Substitutions in a minibinder against a HicB family antitoxin

The starting design is an 88-residue minibinder that lays its third helix against a bacterial type II toxin-antitoxin system HicB family antitoxin. Structures and binding effects here are predictions from computer models, not measurements.

Target: MIYAYPCDIAPDESGELVVTFPDVPEAITGGRDSVEALRLAADALSAALAGYVHDQRDIPQPSTASSDQEVIAVPAVITAKLALYSAMRSQNITESDLAGRLGASPSSVRKLTDPDRPSRIGELQEALDAVGCRLVIDVTAA

Starting design: MSEEEKKELKELGNKILKLAKKKDREGSLSEEEMEELKKLVEEFNEKQEKAIPPENYKGINIRELDDERQNKHLISSVFYLLKIVEEQ

A model of the two together, with the target as the first chain:
């Protein structure tokens, strides 16, 4: 699963570039130029999706981007966390269940699914394996 | 919410964004600027809580995050809350 979302970029009346995500209304930001705006948009997107996890909601599905839209992906560690969260929800696997599988505490599992907390990618890979998912990392030219 | 209250929240929000974006670009604020930012956030939260019903308001709790996460959340939260205010 790839957590990459189309966004719209438009100047406001002051000339700042405002970024909005049709699939994730909570993700909104703006910058003085496109570099700053897109960087802040990645932060805003990650923060908004963390809110969905904290509120125990389904993660919004990305739409197909139109030719006029940019596409912004959340960072790789956050992708793994959102994937783990979504897999647990779809399979009705509790934090206690996964903790048992990993030999860890429920609070440790809660940190693994929390996009606002740091986690090691290796721990996320082990957690994903335990729920029947395989973490695959692909690197492409920009 | 009156048009005057919307304007006050927008002005406070824009002051917060200016400082928060400066912190993001430069990595830190002066001691004086940090104190101003905290005061503006406190004032913003107070005015917002009066204007938005509790069931629709989630509040910004930036004190429990480290400085980098705190600043990320602050910028996006203010933008989103100002959008909600405008839609009222």
């Amino acid at each position: 699963m790839i957590y990459a979302y189309p966004c719209d970029i438009a100047p406001d009346e002051s000339g700042e570039l405002v970024v909005t995500f049709p699939d994730v209304p909570e993700a909104i930001t703006g910058g003085r130029d496109s570099v700053e705006a897109l960087r802040l948009a990645a932060d805003a997107l990650s923060a908004a999706l963390a809110g969905y996890v904290h509120d125990q909601r389904d993660i919004p599905q990305p739409s197909t981007a139109s030719s006029d839209q940019e596409v912004i992906a959340v960072p790789a560690v956050i992708t793994a966390k959102l994937a783990l969260y979504s897999a647990m929800r779809s399979q009705n696997i509790t934090e206690s269940d996964l903790a048992g599988r990993l030999g860890a505490s429920p609070s440790s599992v809660r940190k693994l699914t929390d996009p606002d907390r740091p986690s090691r990618i290796g721990e996320l890979q082990e957690a994903l394996d335990a729920v029947g998912c395989r973490l695959v990392i692909d690197v492409t030219a920009a | 919410m009156s048009e005057e209250e919307k304007k006050e929240l927008k002005e406070l929000g824009n002051k917060i964004l200016k400082l928060a974006k400066k912190k993001d670009r430069e990595g830190s604020l002066s001691e004086e600027e940090m104190e101003e930012l905290k005061k503006l956030v406190e004032e913003f939260n107070e005015k917002q809580e009066k204007a938005i019903p509790p069931e629709n308001y989630k509040g910004i709790n930036i004190r429990e995050l480290d400085d980098e996460r705190q600043n990320k959340h602050l910028i996006s939260s203010v933008f989103y809350l100002l959008k909600i205010v405008e839609e009222q």

The binder's helix 3 runs from Lys72 to Lys83, crossing a target helix (Asp43, Ala44, Ala47) and a loop and strand (Pro25 to Gly30). Helix 1 brings charged residues to a mostly acidic surface, and binder loop residues reach the target's Asp55 and Asp116. All substitutions are in the binder. Each variant is built on and compared with the reference, the best design so far, which is initially the starting design.

The first variant combines K21T and H73N. Lys21, in helix 1, forms a salt bridge with target Glu16 and a hydrogen bond to the Gly30 backbone. His73, in helix 3, rests against target Ala47 and hydrogen-bonds to Asp116. With both substitutions, the binder is predicted to bind less tightly. It cannot be placed reliably on the target. Threonine lacks lysine's reach and charge, but either change could be responsible.

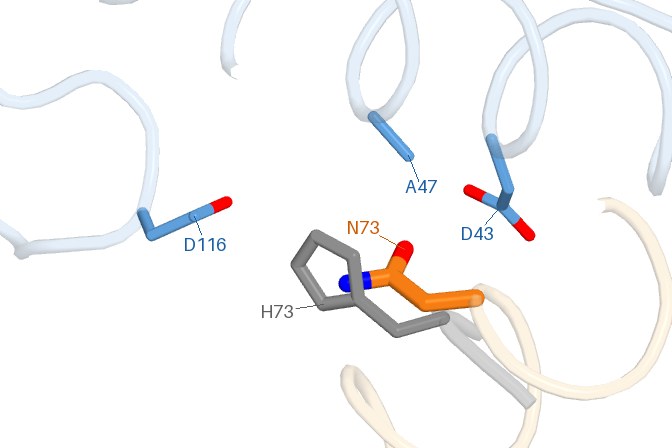
H73N near target Asp43, Ala47 and Asp116, with the old side chain gray, the new one orange and target residues blue. Each close-up shows one of several predicted models, with close polar atoms joined by dashes; the description keeps to bonds found in a majority of the models.

F79M and Y80I replace neighboring aromatics in helix 3. Phe79 covers target Ile28, Thr29 and Gly30, while Tyr80 lies against Pro25, Glu26 and Ile28. The modelled grip is far weaker, and no dependable binding arrangement emerges. Flat rings probably suit this backbone-rich surface better than aliphatic side chains do.

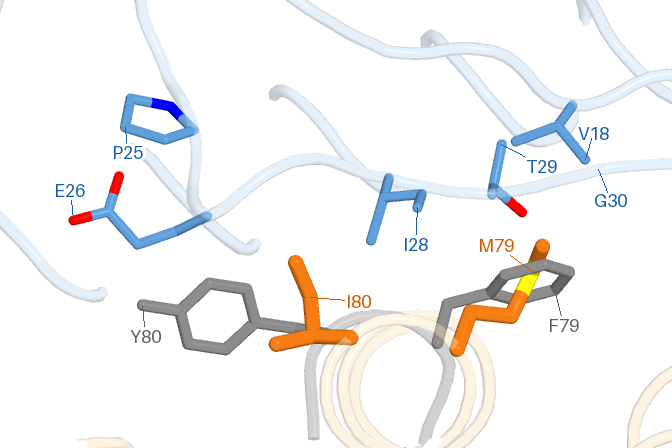
F79M and Y80I with target Pro25, Glu26 and Ile28 to Gly30.

R69D reverses a loop charge. Arg69 touches target Asp116 and hydrogen-bonds to its backbone, close to the like-charged Arg117. The substitution is predicted to be about neutral. Asp69 makes no lasting contact, suggesting that the arginine contributes little overall.

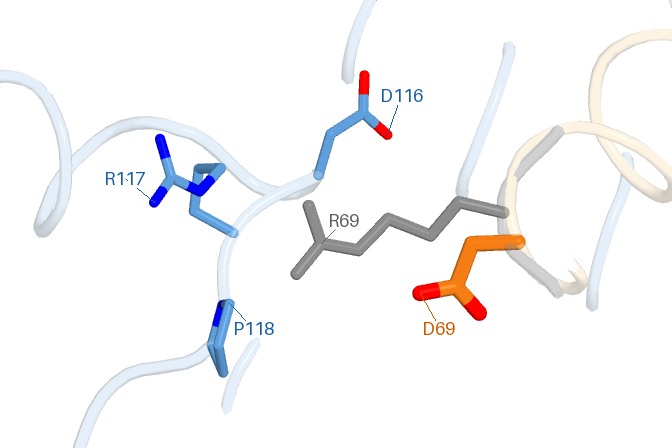
R69D beside target Asp116, Arg117 and Pro118.

K21D puts an acid in place of the lysine that engages target Glu16 and Gly30. Per the model, it probably lowers affinity a great deal. The binder's placement becomes uncertain. Aspartate cannot donate the hydrogen bond and would likely repel Glu16.

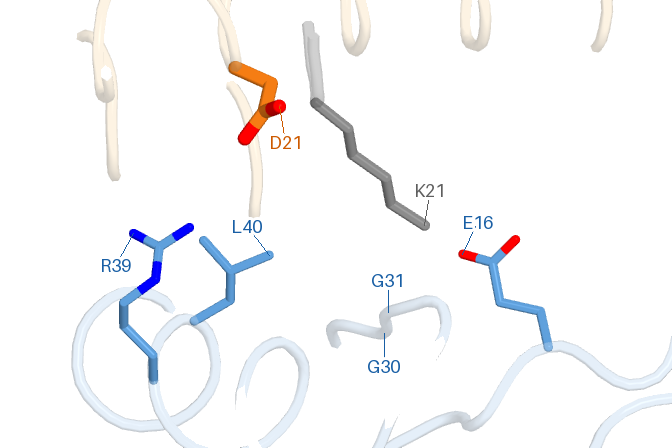
K21D with target Glu16, Gly30 and Gly31.

K58I removes a loop lysine paired with target Asp55, and F79M replaces the ring over the target strand. Predicted affinity turns out lower. Ile58 has no stable partner, while Met79 still covers Ile28 to Gly30 and adds Val18. Binder His73 also loses its hydrogen bond to Asp116. Methionine may fit less snugly than a ring, though the lost salt bridge could matter too.

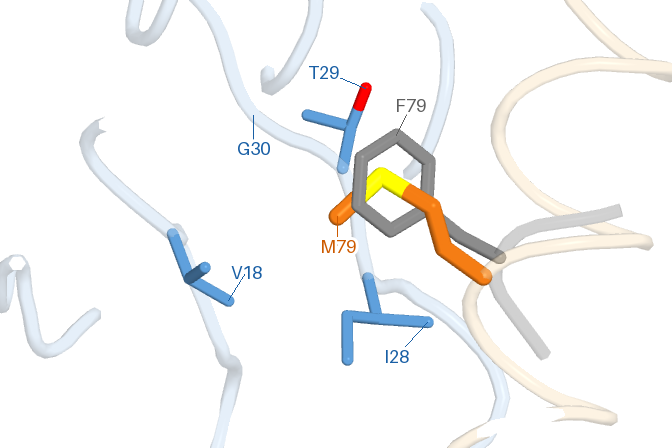
F79M against target Val18, Ile28, Thr29 and Gly30.

R25Q alters a helix 1 arginine that pairs with target Glu36 but sits near Arg32. It leaves predicted affinity about unchanged. Gln25 hydrogen-bonds to Glu36, and the lost attraction may be offset by reduced repulsion.

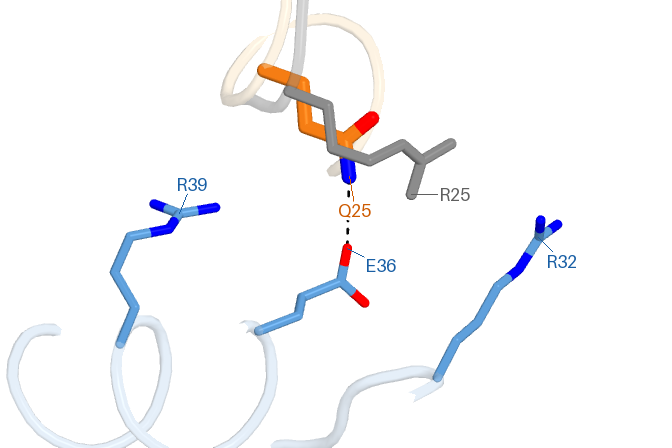
R25Q near target Arg32, Glu36 and Arg39.

K10N and F79Q replace a helix 1 lysine bridged to target Glu13 and the phenylalanine on the strand. With these, the binder is expected to bind far less tightly, and the model cannot settle on a complex. A polar amide is plausibly a poor cover for Ile28, but the effect of K10N cannot be separated out.

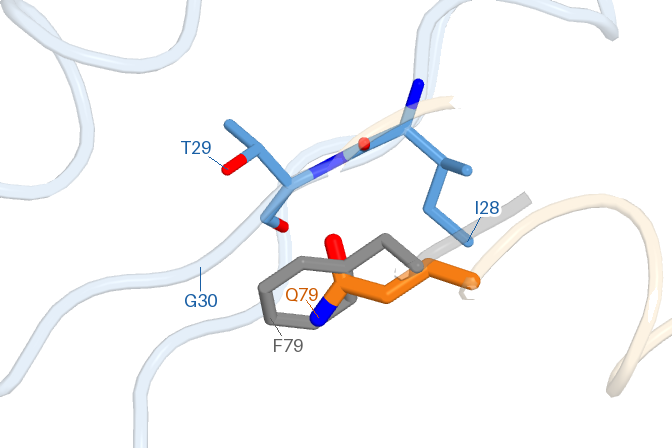
F79Q over target Ile28, Thr29 and Gly30.

F79L and Y80K exchange the rings flanking target Ile28 for a branched and a charged side chain. The pair yields a much weaker predicted grip, with no trustworthy placement. Losing both rings probably strips away much of the nonpolar contact.

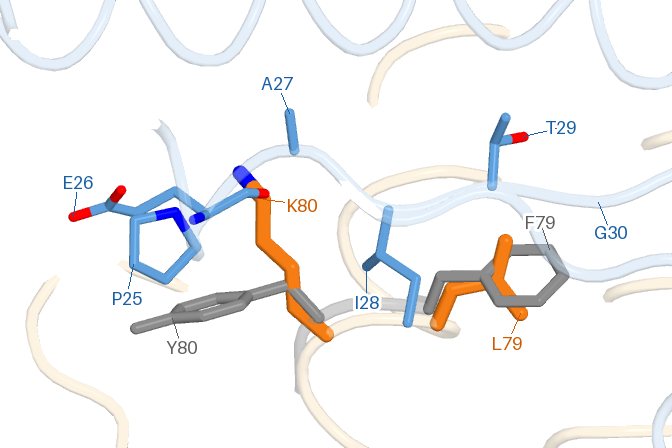
F79L and Y80K along target Pro25 to Gly30.

H73I makes the residue facing target Ala47 and Asp116 nonpolar. In the model it appears neutral. Ile73 only grazes those residues, while binder Arg69 gains a salt bridge to Asp116. Either that compensates or the histidine's hydrogen bond is worth little.

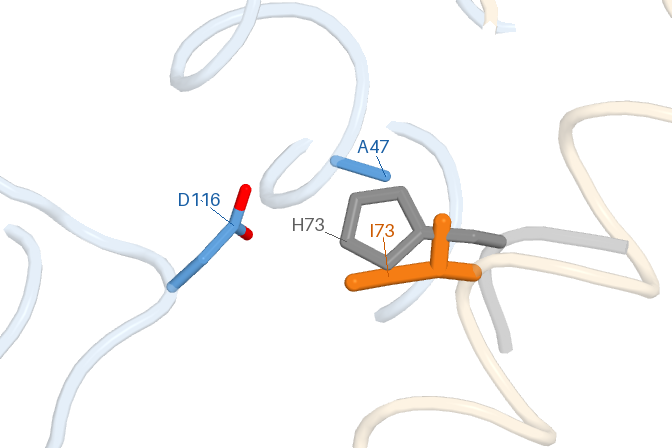
H73I beside target Ala47 and Asp116.

R25A trims away the side chain lying between target Glu36 and Arg32. Per the model, it probably does not alter affinity. Ala25 has no persistent contact, so even the hydrogen bond that glutamine made seems dispensable.

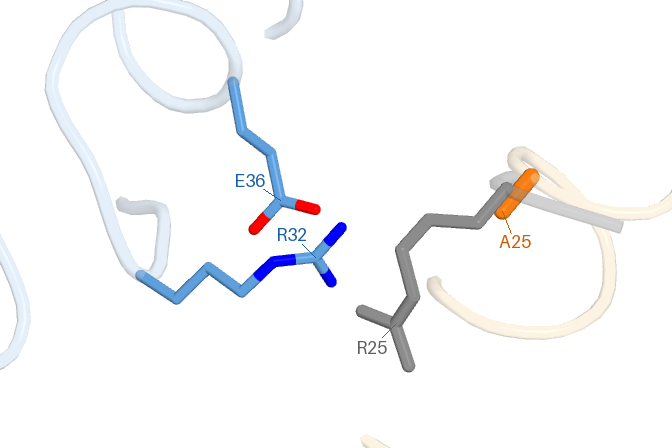
R25A with target Arg32 and Glu36.

R69Y and H73Y replace two residues that hydrogen-bond to target Asp116. Computed affinity stays about the same. Both tyrosines lean on Asp116 without those bonds, and Tyr73 also touches Ser46 and Ala47. Binder Ile60 meets Glu26, while Lys72 loses its salt bridge to Asp43. The gains and losses may cancel.

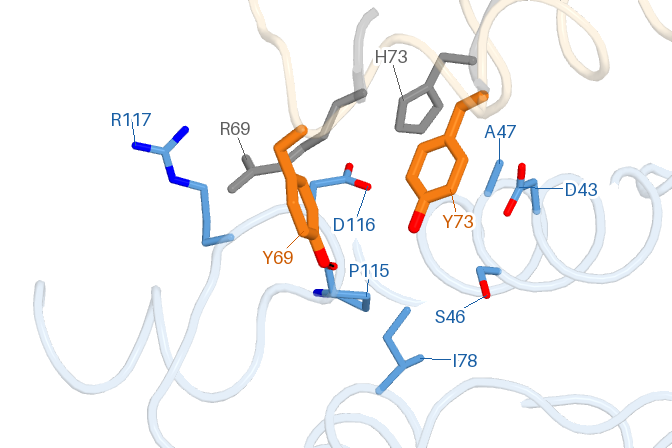
H73Y and R69Y near target Asp43, Ser46, Ala47 and Asp116.

N56K and R69Y both fall in loop positions, where Asn56 has no regular target contact and Arg69 touches Asp116. Together they raise predicted affinity, and this variant becomes the reference. Neither new side chain holds a contact, and binder Lys72 loses its salt bridge to Asp43, so the contacts do not explain the gain. Neither substitution can be credited alone.

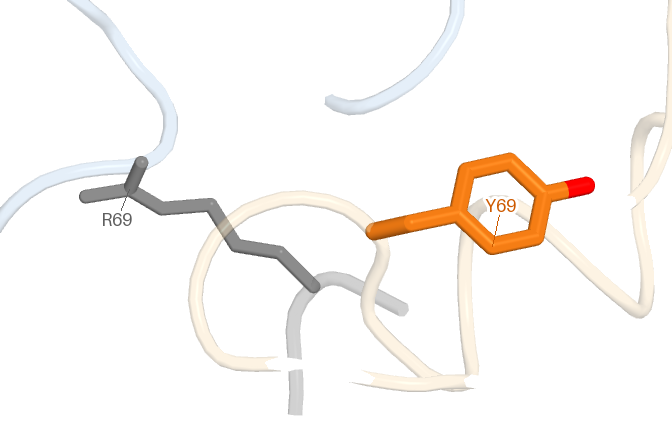
R69Y, with the old binder laid onto the new pose and no target residue close enough to be drawn.

E3K and K21R change helix 1, where Glu3 makes no sustained contact and Lys21 engages target Glu16 and Gly30. The binder is predicted to bind less tightly than the new reference. Arg21 keeps both interactions and Lys3 gains none, leaving the decline unexplained by contacts.

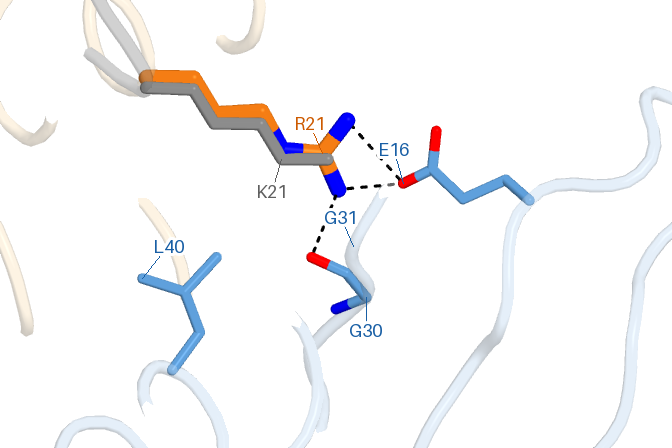
K21R with target Glu16, Gly30 and Gly31.

S76T adds a methyl group in helix 3. In the reference, Ser76 sits against target Ala44 and hydrogen-bonds to the backbone of Glu26 and Ile28. The modelled grip is firmer, and the substitution is carried into the reference. Thr76 keeps the same contacts. Its methyl probably fills space or steadies the hydroxyl in its bonding position.

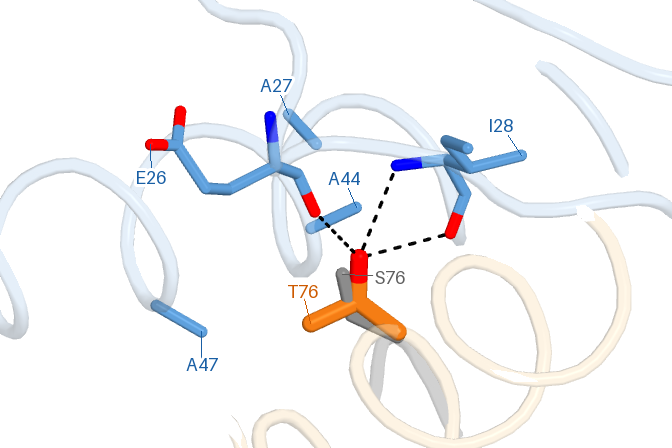
S76T among target Glu26, Ala27, Ile28, Ala44 and Ala47.

R25L replaces an arginine that now only lies near target Arg32, and E68R replaces a loop glutamate that brushes Asp116. The pair is predicted to compromise binding. Neither new residue finds a partner, and binder Gln70 loses a hydrogen bond to the Asp116 backbone. Since position 25 tolerated earlier changes, a loop disturbed by E68R is the likelier cause, though unproven.

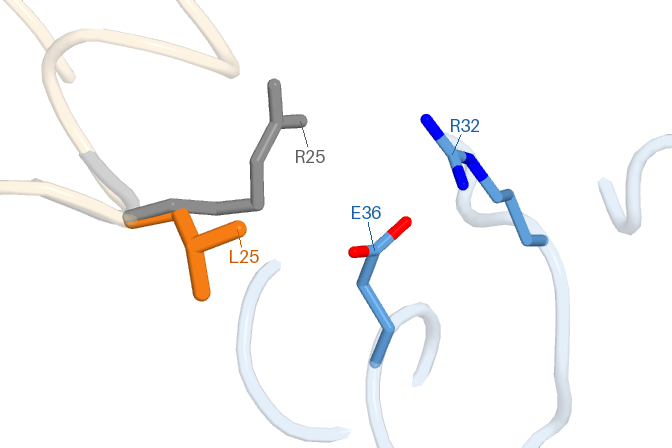
R25L near target Arg32 and Glu36.

H73Y and F79W enlarge the rings facing target Asp116 and the Ile28 strand, respectively. Per the model, they probably lower affinity sharply. Both keep their contacts, and Trp79 adds Val18. Binder Lys72 regains the Asp43 salt bridge but leaves Ala47, and Gln70 loses its backbone hydrogen bond. Tyr73 was tolerated earlier, so tryptophan's bulk is the main suspect, although it is not tested alone.

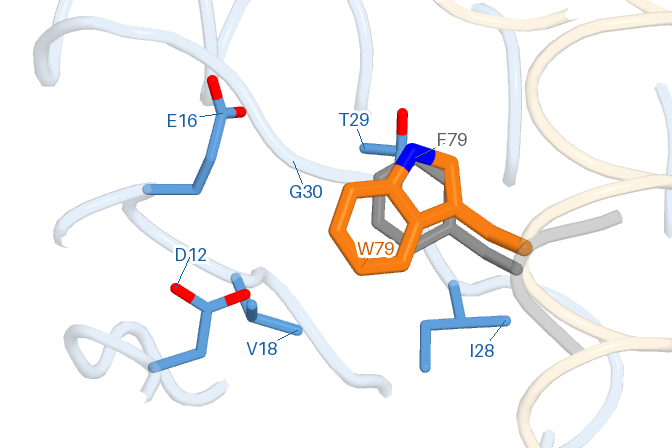
F79W with target Val18, Ile28, Thr29 and Gly30.

F79V shrinks the side chain covering target Ile28 to Gly30. Predicted affinity comes out lower. Val79 no longer reaches Gly30, and the backbone hydrogen bonds made by binder Thr76 and Gln70 disappear, despite new loop contacts with target His54 and Asp116. A small side chain here probably lets the helix shift.

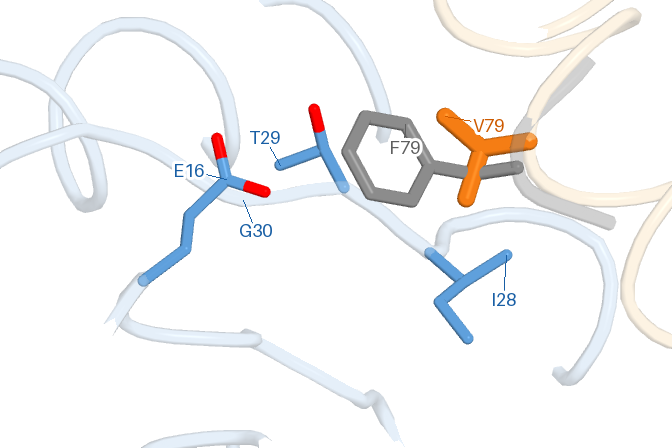
F79V over target Ile28, Thr29 and Gly30.

The best design overall carries N56K, R69Y and S76T. It is predicted to bind far better than the starting design, and its interface is modelled with confidence.

Final design: MSEEEKKELKELGNKILKLAKKKDREGSLSEEEMEELKKLVEEFNEKQEKAIPPEKYKGINIRELDDEYQNKHLITSVFYLLKIVEEQ

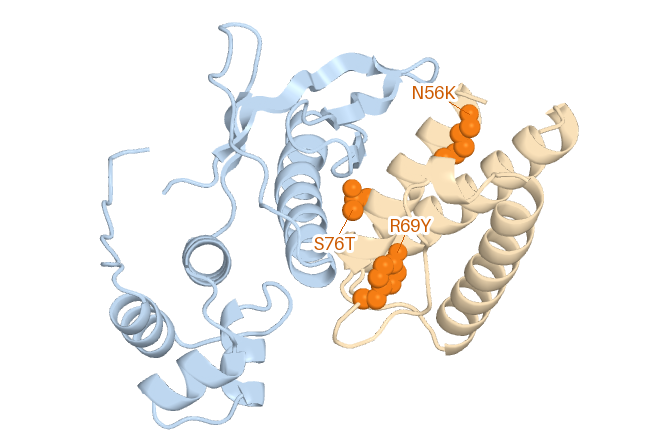
The final complex, with the target pale blue, the binder pale orange and the side chains that differ from the start as orange spheres.

The predictions favor a binder that holds helix 3 against the target's Pro25 to Gly30 segment. Position 79 does best as phenylalanine, since every variant with a smaller, larger or polar replacement fares worse, although only valine is tested alone. Tyr80 is worth keeping beside it, with the caveat that it only ever changes together with Phe79. Position 76 favors a small hydroxyl-bearing side chain that can bond to the target backbone, threonine more than serine. In helix 1, position 21 favors lysine facing target Glu16 and Gly30.

Binder positions 25, 69 and 73 appear more tolerant, and Lys56 with Tyr69 helps for reasons the contacts do not reveal. Binder Asp24, Lys72 and Lys83 also meet the target but are untested. The models argue most strongly against an acid at position 21 and against removing both aromatic rings at 79 and 80.